# Substitutions in a nanobody against a Nocardioides ECF sigma factor

Target, an RNA polymerase sigma-70 factor (ECF subfamily) from Nocardioides, possibly just one domain: MDADQFEACWHAHIRRVVAYAERHVGRDASYDVAASTFLTAWRTWETIPSEPLPWLISVARGHVRNHHRSLRRRAGLEQRLELLDTSAATGADTGVTATERAEALRVLAAMPEQDREALLLVAWEGLTTEQAAEVLGCRPGTLRMRLHRARARIESTSSNPLPLSRSVQ

Starting nanobody: QVQLQESGGGLVQAGGSLRLSCAASGITISGHYMAWYRQTPGKQRERIAIILSDGGTEYVDSVKGRFTISRDDAKNTMYLQMNSLIPEDTAVYYCNLPVIADGEVTQFWGRGTQVTVSS

Modelled complex:
């Protein structure tokens, strides 16, 4: 019984959890983060919400943070830029030059971590603002302020912001 | 120390109503989802309702439309309003608070409160 439900959850969400982890720790560590995440899900299966993706990302974020702490450092700006560049596969590069895209990614990589996290959870993971706030352990109002700051940084420091920031709100 | 205290259970006639409360101490419930479970003797504990930190709710079909989960973060308390009760609702009701920290989950449970619905 529980094994079948767990297997269905795995099939439904493993790719998104791996993609989330890869953006933060790179390919080599992403599978370890994903495995740890689903091990926690197996152990606590009884209490997971029926829409489990925000929950899974909350657990994965904890493992990402543990990974960074065990290395006694955060990824440097260049490494973070590289991970973001490979992850920004939305395919919306019409009307945006390679130079404009690279500049926007540098702004994204350099902004304060909490603002970047808020933006990526909504824009790349597809979470609602309420779901992203739950992942980050903050109030929805705080999450909206972080989103506003992140979008403003991209727009104000780049002549041509990333296409993902084209839609206000 | 984190503790959850259920109250509001008791004996009620079919068609009646009860309101259960779960007061938390030792932790602030804001930012955490919570749930109500129930268990009849000899059966596995069943989750019947969840409330997310933003107030979003989920219900199992057997209670949908009759039970309402709610939260008051200022009072650090979760509630379950149970209307149109039927004998099949007879169970021990448990409050649950899972806390996610550092990639791990710590489960907190209340001791339970008995609800008995007579026909």
């Amino acid at each position: 019984m529980d094994a079948d439900q767990f297997e269905a959850c795995w099939h439904a969400h493993i790719r998104r959890v791996v993609a989330y982890a890869e953006r933060h720790v790179g390919r080599d560590a992403s599978y370890d983060v994903a495995a740890s995440t689903f091990l926690t899900a197996w152990r606590t299966w009884e209490t997971i919400p029926s829409e489990p993706l925000p929950w899974l990302i909350s657990v994965a974020r904890g493992h990402v943070r543990n990974h960074h702490r065990s290395l006694r450092r955060r990824a440097g700006l260049e490494q973070r830029l590289e991970l973001l560049d490979t992850s920004a596969a939305t395919g919306a590069d019409t009307g945006v030059t390679a130079t404009e895209r690279a500049e926007a990614l540098r702004v994204l990589a350099a902004m304060p971590e909490q603002d970047r996290e808020a933006l990526l959870l909504v824009a790349w993971e597809g979470l609602t603002t309420e779901q992203a706030a739950e992942v980050l352990g903050c109030r929805p109002g705080t999450l909206r302020m972080r989103l506003h700051r992140a979008r403003a940084r991209i727009e104000s420091t780049s002549s041509n912001p990333l296409p993902l920031s084209r839609s206000v709100q | 120390q984190v503790q959850l205290q259920e109250s509001g259970g008791g004996l009620v006639q079919a068609g009646g109503s009860l309101r259960l409360s779960c007061a938390a101490s030792g932790i602030t419930i804001s930012g955490h989802y919570m749930a109500w479970y129930r268990q009849t003797p000899g059966k596995q504990r069943e989750r019947i309702a969840i409330i997310l930190s933003d107030g979003g709710t989920e219900y199992v079909d057997s209670v949908k439309g009759r039970f309402t989960i709610s939260r008051d973060d200022a009072k650090n308390t979760m509630y379950l309003q149970m209307n149109s009760l039927i004998p099949e609702d007879t169970a021990v009701y448990y409050c649950n608070l899972p806390v996610i920290a550092d990639g791990e989950v710590t489960q907190f449970w209340g001791r339970g409160t008995q609800v008995t619905v007579s026909s």

The site centers on the target's E46 to S50 stretch, which meets the binder's framework and all three CDRs. CDR3 continues across the target's helical W55, S58 and V59 toward H63, N66 and R69, while CDR2 reaches the target's E130. Numbering is sequential along each chain, not an antibody scheme.

All structures here are computed, so read every effect on binding as a prediction, not a measurement. Each candidate is built on and compared with the parent sequence, meaning the best design so far. Substituted positions are always the binder's.

## The CDR3 tip and the CDR2 edge

The first candidate is G to P at position 103, where glycine's backbone hydrogen-bonds to the target's T40 and H63. Predicted binding deteriorates sharply. The model finds no reliable placement for the binder. Proline lacks a backbone NH and restricts backbone angles, either of which could disrupt this loop.

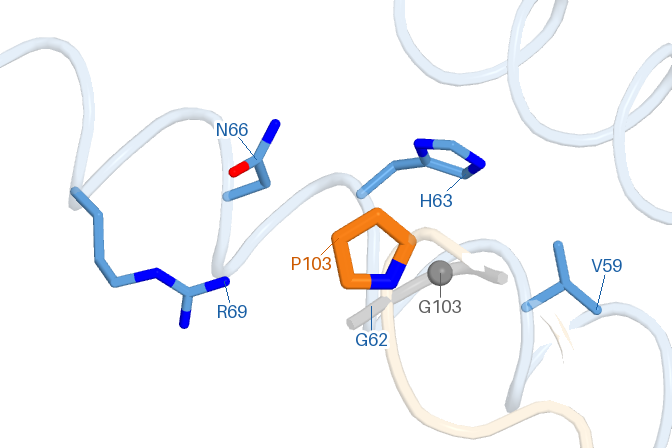
G to P at position 103 near target V59, G62, H63 and N66, with the old side chain gray, the new one orange and target residues blue. These views use one predicted model apiece and draw its polar contacts as dashes; only those that persist from model to model count as bonds in the text.

Next come S to Y at position 53 and P to A at position 98. The serine only grazes the target's E134, and the proline rests on its T47. The predicted consequence for complex formation is a gain, and this becomes the parent sequence. Y53 lies against the target's G137 and C138, and A98 still meets T47. The binder's Y33 trades hydrogen bonds to T47 and W55 for one to E134. Added surface or a freer CDR3 could be responsible.

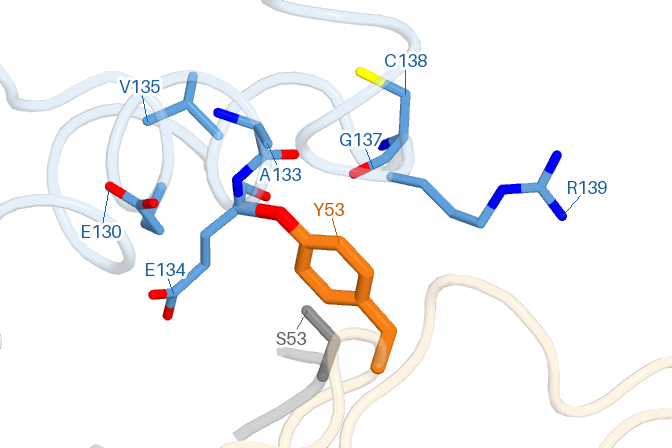
S to Y at position 53, with target E134, G137, C138 and R139.

D to K at position 102 replaces an aspartate that forms a salt bridge with the target's R69 and a backbone hydrogen bond to its N66. The predicted advantage goes to the parent by a wide margin. No dependable complex emerges, plausibly because lysine puts a positive charge beside arginine.

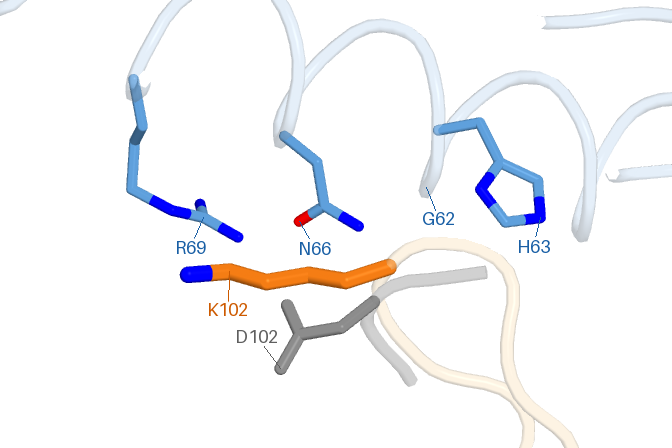
D to K at position 102, laid onto the parent's pose, with target N66 and R69.

D to N at position 54 comes with A to D at position 98. The old residues touch the target's P140 and T47, respectively. Modeled association is favored over the parent, so both substitutions carry forward. N54 hydrogen-bonds to the target's E130 backbone, and D98 to its T47. Removing a negative charge near E130 and E134 may help, as may giving threonine a polar partner, but the effects can't be separated.

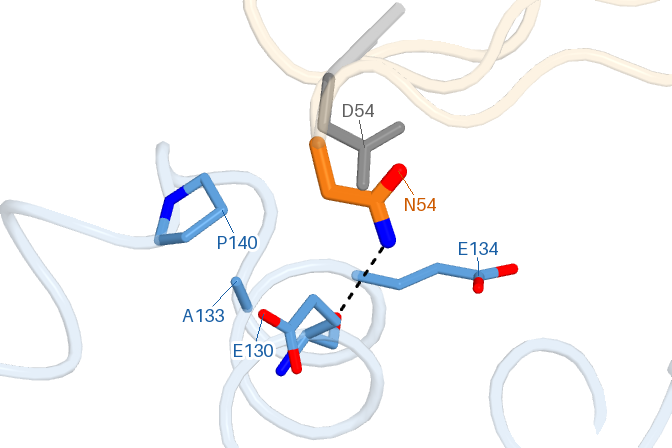
D to N at position 54, with target E130, A133, E134 and P140.

## CDR1 against the target's P49 and W55

Y to F at position 33 changes a tyrosine that sits against the target's P49, W55 and E134 and hydrogen-bonds to E134. With this substitution, we see much looser predicted binding. The binder has no convincing pose. Only the hydroxyl is missing, which suggests that a polar group matters beside E134.

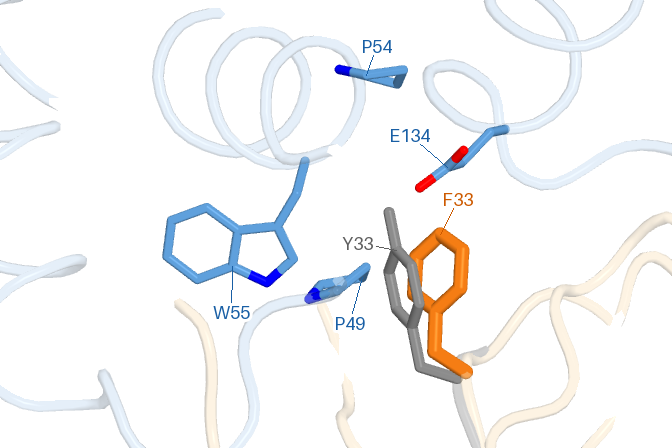
Y to F at position 33, laid onto the parent's pose, with target P49, W55 and E134.

Y to V at position 33 replaces the same tyrosine, alongside E to P at position 58, where glutamate hydrogen-bonds to the target's S50. Given both, the binder is expected to bind far worse. The model cannot settle on a complex. Neither new side chain can hydrogen-bond, and either could be the cause.

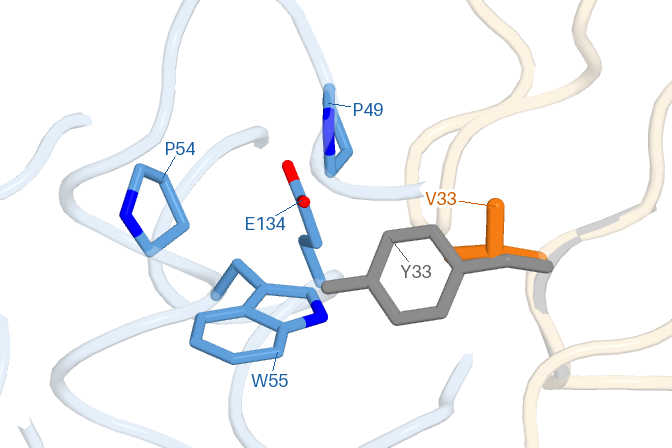
Y to V at position 33, laid onto the parent's pose, with target P49, W55 and E134.

## CDR3 along the target's helices, with CDR2 alongside

D to Y at position 102 returns to the aspartate paired with the target's R69. Computed binding deteriorates. Y102 keeps the backbone bond to N66 and leans on R69, but that contact apparently cannot replace the salt bridge.

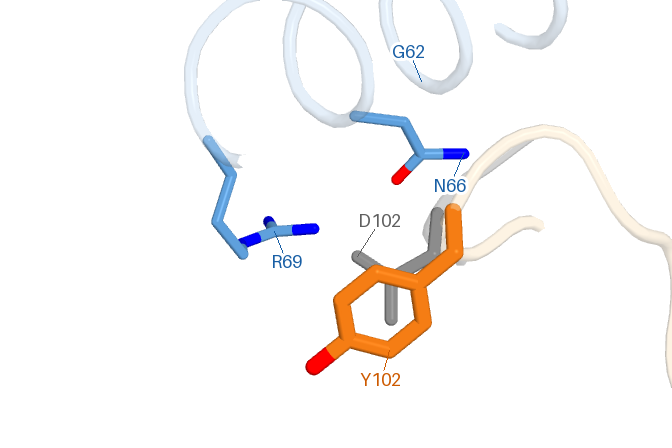
D to Y at position 102, with target G62, N66 and R69.

The next candidate combines N to E at position 54 with D to Q at position 98, whose old side chains bond to the target's E130 backbone and T47, respectively. The predicted result is a loss. Q98 hydrogen-bonds to the target's T47 and W55, while E54 has no lasting contact. Repulsion from the target's nearby glutamates is plausible, though Q98 may contribute.

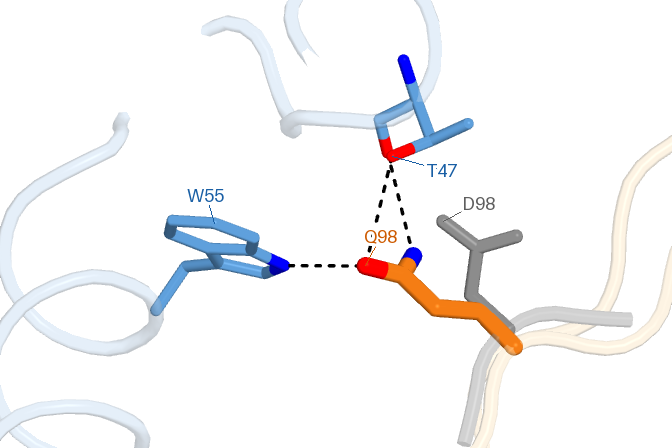
D to Q at position 98, with target T47 and W55.

Y to D at position 53 is paired with G to L at position 103. In this parent, the tyrosine covers the target's G137 to R139 and hydrogen-bonds to R139, and the glycine's backbone bonds to H63. The parent has a large predicted advantage. There is no trustworthy pose to inspect. Leucine may crowd the target's helix, or aspartate may be unwelcome near E134.

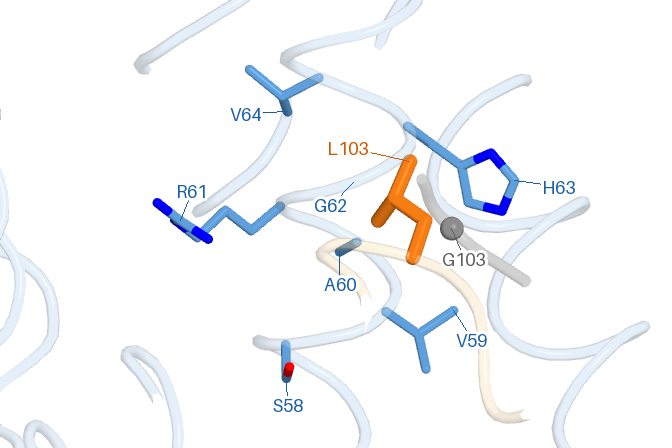
G to L at position 103, laid onto the parent's pose, with target V59, G62 and H63.

I to Y at position 100 accompanies D to Y at position 102. The isoleucine nestles against the target's W55, S58 and V59, and the aspartate pairs with R69. Modeled association is strongly disfavored, and the binder's placement is unresolved. Since Y102 alone costs less, the bulkier residue at 100 probably adds to the damage.

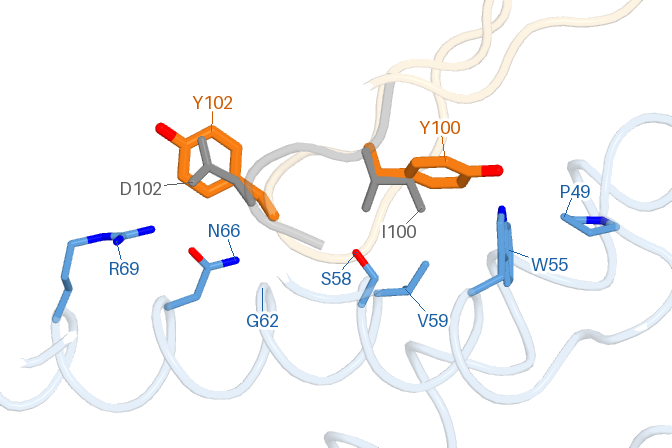
I to Y at position 100 and D to Y at position 102, laid onto the parent's pose, with target W55, V59 and R69.

I to F at position 100, again with D to Y at position 102, alters the same contacts. If we introduce these, predicted binding is much looser. F100 still meets the target's W55, S58 and V59, but Y102 only brushes G62, H63, N66 and R69. A ring at 100 may push the loop tip out of position.

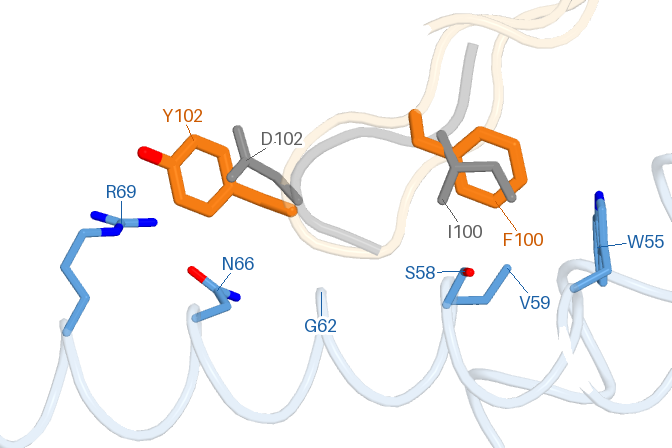
I to F at position 100 and D to Y at position 102, with target W55, V59, N66 and R69.

E to L at position 58 and G to Y at position 103 change residues that hydrogen-bond to the target's S50 and H63, respectively. This binder is expected to bind far worse. No credible complex appears. Losing the polar partner for S50 or crowding the helix could each explain it.

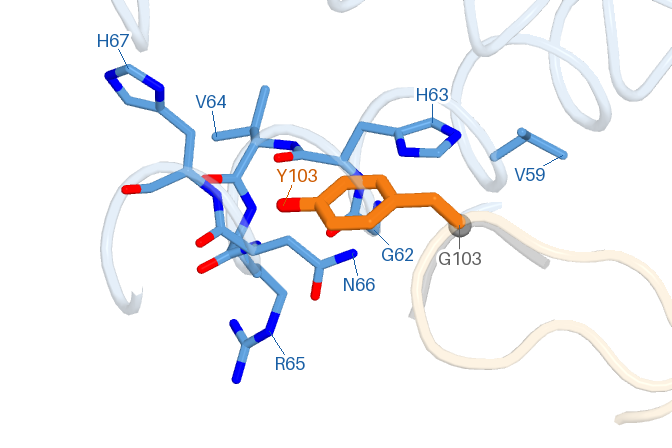
G to Y at position 103, laid onto the parent's pose, with target G62, H63 and N66.

N to L at position 54 comes with G to Q at position 103. The asparagine touches the target's E130 and P140, and the glycine its H63. Predicted binding deteriorates severely, leaving the pose uncertain. Every replacement tried for G103 shares this result, which points toward the glycine, although L54 also cannot make asparagine's hydrogen bond.

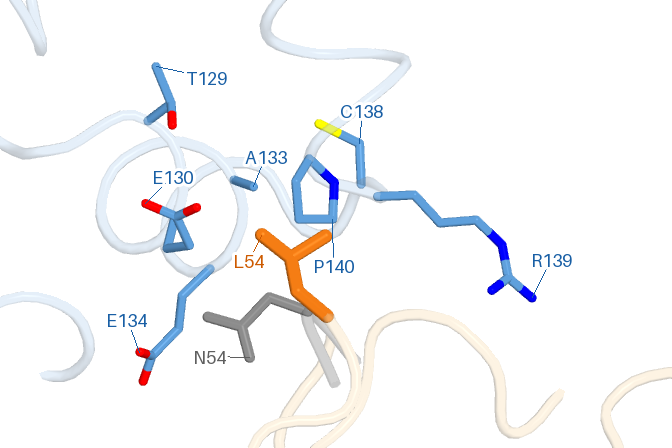
N to L at position 54, laid onto the parent's pose, with target E130, A133, E134 and P140.

## The CDR3 base at the target's T47

D to F at position 98 and D to I at position 102 replace the aspartates facing the target's T47 and R69. The computed effect is a large loss. F98 lies against the target's T47 and W55, while I102 only skims G62 and H63. Hydrophobic surface seems a poor exchange for these polar interactions.

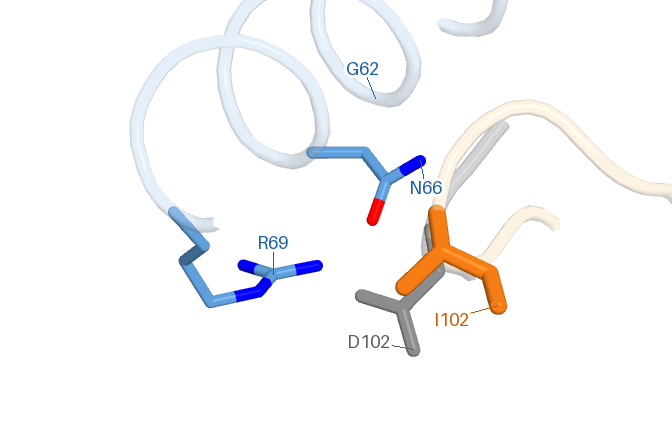
D to I at position 102, with target G62, N66 and R69.

D to N at position 98 and D to E at position 102 alter the same aspartates more conservatively. The predicted advantage lies with the parent. E102 keeps the salt bridge with the target's R69 but loses the backbone bond to N66, and N98 touches T47 without hydrogen-bonding. Exact geometry appears to matter at one or both positions.

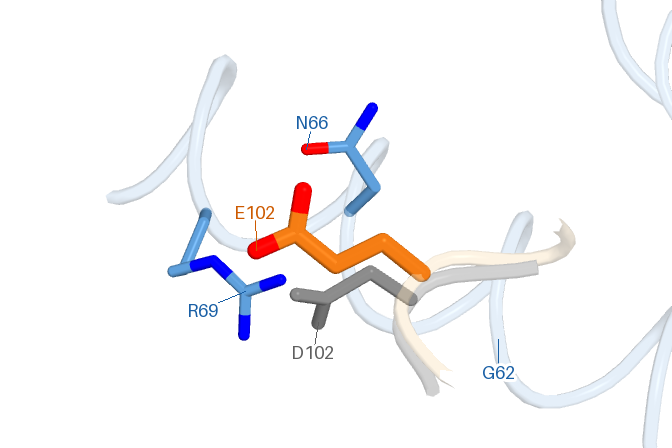
D to E at position 102, with target G62, N66 and R69.

E to Y at position 58 and D to S at position 98 replace the hydrogen-bond partners of the target's S50 and T47. Modeled association is heavily disfavored. Y58 merely rests on S50, S98 hardly reaches T47, and the binder's W109 loses contact with the target's E46 and T47. Together, these changes probably loosen the central grip.

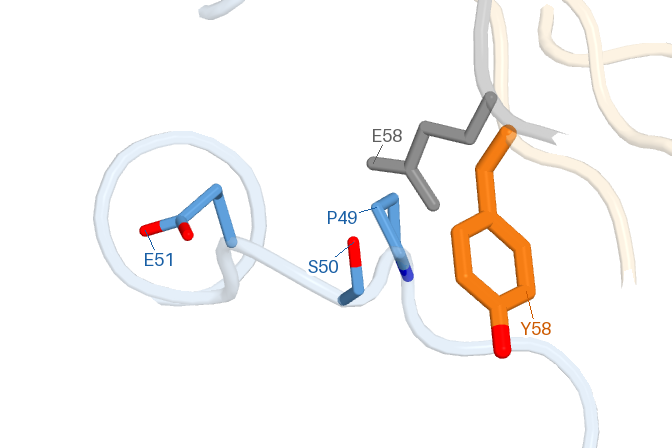
E to Y at position 58, with target P49, S50 and E51.

## CDR1 and CDR2 around the target's E134

Y to S at position 33 is combined with N to W at position 54. The tyrosine spans the target's P49, W55 and E134, and the asparagine meets E130 and P140. With these, we see looser predicted binding. S33 scarcely reaches E134, while W54 lies on E130 and P140. Lost tyrosine packing may account for the decline. Unlike F33, this candidate keeps a pose, perhaps through W54, but the contacts don't settle why.

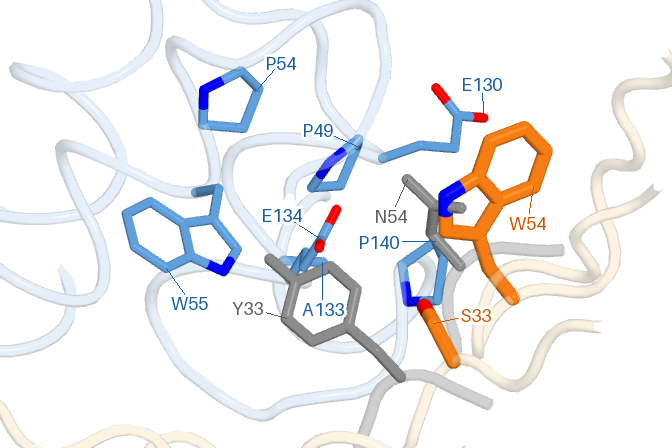
Y to S at position 33 and N to W at position 54, with target P49, W55, E130, E134 and P140.

Y to S at position 53 replaces the ring lying on the target's G137 to R139 with the starting residue. The binder is expected to bind better, and this becomes the parent sequence. S53 hydrogen-bonds to the target's E134 backbone, and N54 shifts from P140 to A133 and E134. The smaller side chain likely lets CDR2 settle against this helix, so the earlier gain with Y53 may have owed more to the accompanying change at 98.

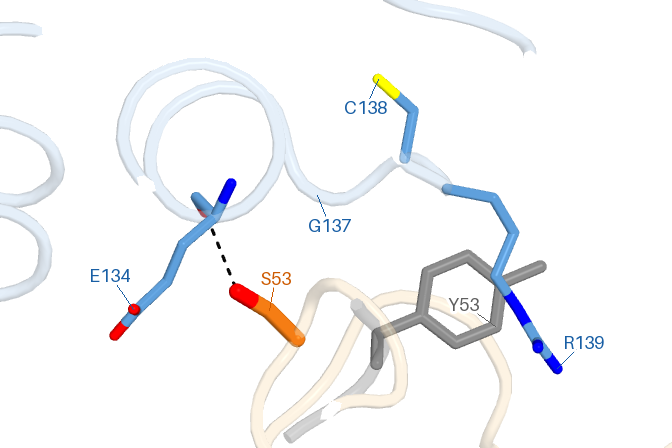
Y to S at position 53, with target E134, G137, C138 and R139.

## The whole interface

The best design overall is: QVQLQESGGGLVQAGGSLRLSCAASGITISGHYMAWYRQTPGKQRERIAIILSNGGTEYVDSVKGRFTISRDDAKNTMYLQMNSLIPEDTAVYYCNLDVIADGEVTQFWGRGTQVTVSS

It differs from the start only by D to N at position 54 and P to D at position 98, and is predicted to bind far better, with a well-defined interface.

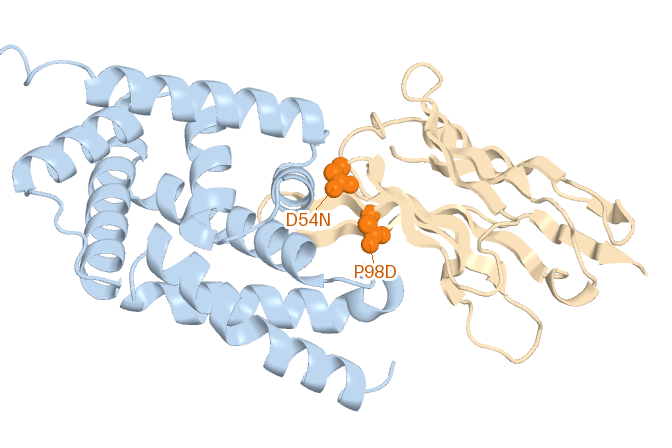
The final complex, target pale blue and binder pale orange, with side chains that differ from the start as orange spheres.

The predictions favor a hydrophobic center flanked by well-placed polar groups. On the binder, keep tyrosine at 33 to pack against the target's P49 and W55 and bond to E134. Keep aspartate at 102 for the target's R69, and glycine at 103 beside its H63. Isoleucine at 100 suits the W55, S58 and V59 patch better than the aromatics tried.

Around that center, the models favor serine at 53 and neutral asparagine at 54 for the target's E130 to E134 backbone, aspartate at 98 for T47, and glutamate at 58 for S50. Positions 54, 58 and 98 never change alone, so those preferences are less certain. The binder's framework Y37, R45, R47 and W109 hold the target's E46 to I48, but remain untested.

The predictions argue against positive or uncharged residues at 102, any side chain at 103, rings at 100, nonpolar replacements at 33 and, tentatively, negative charge at 54.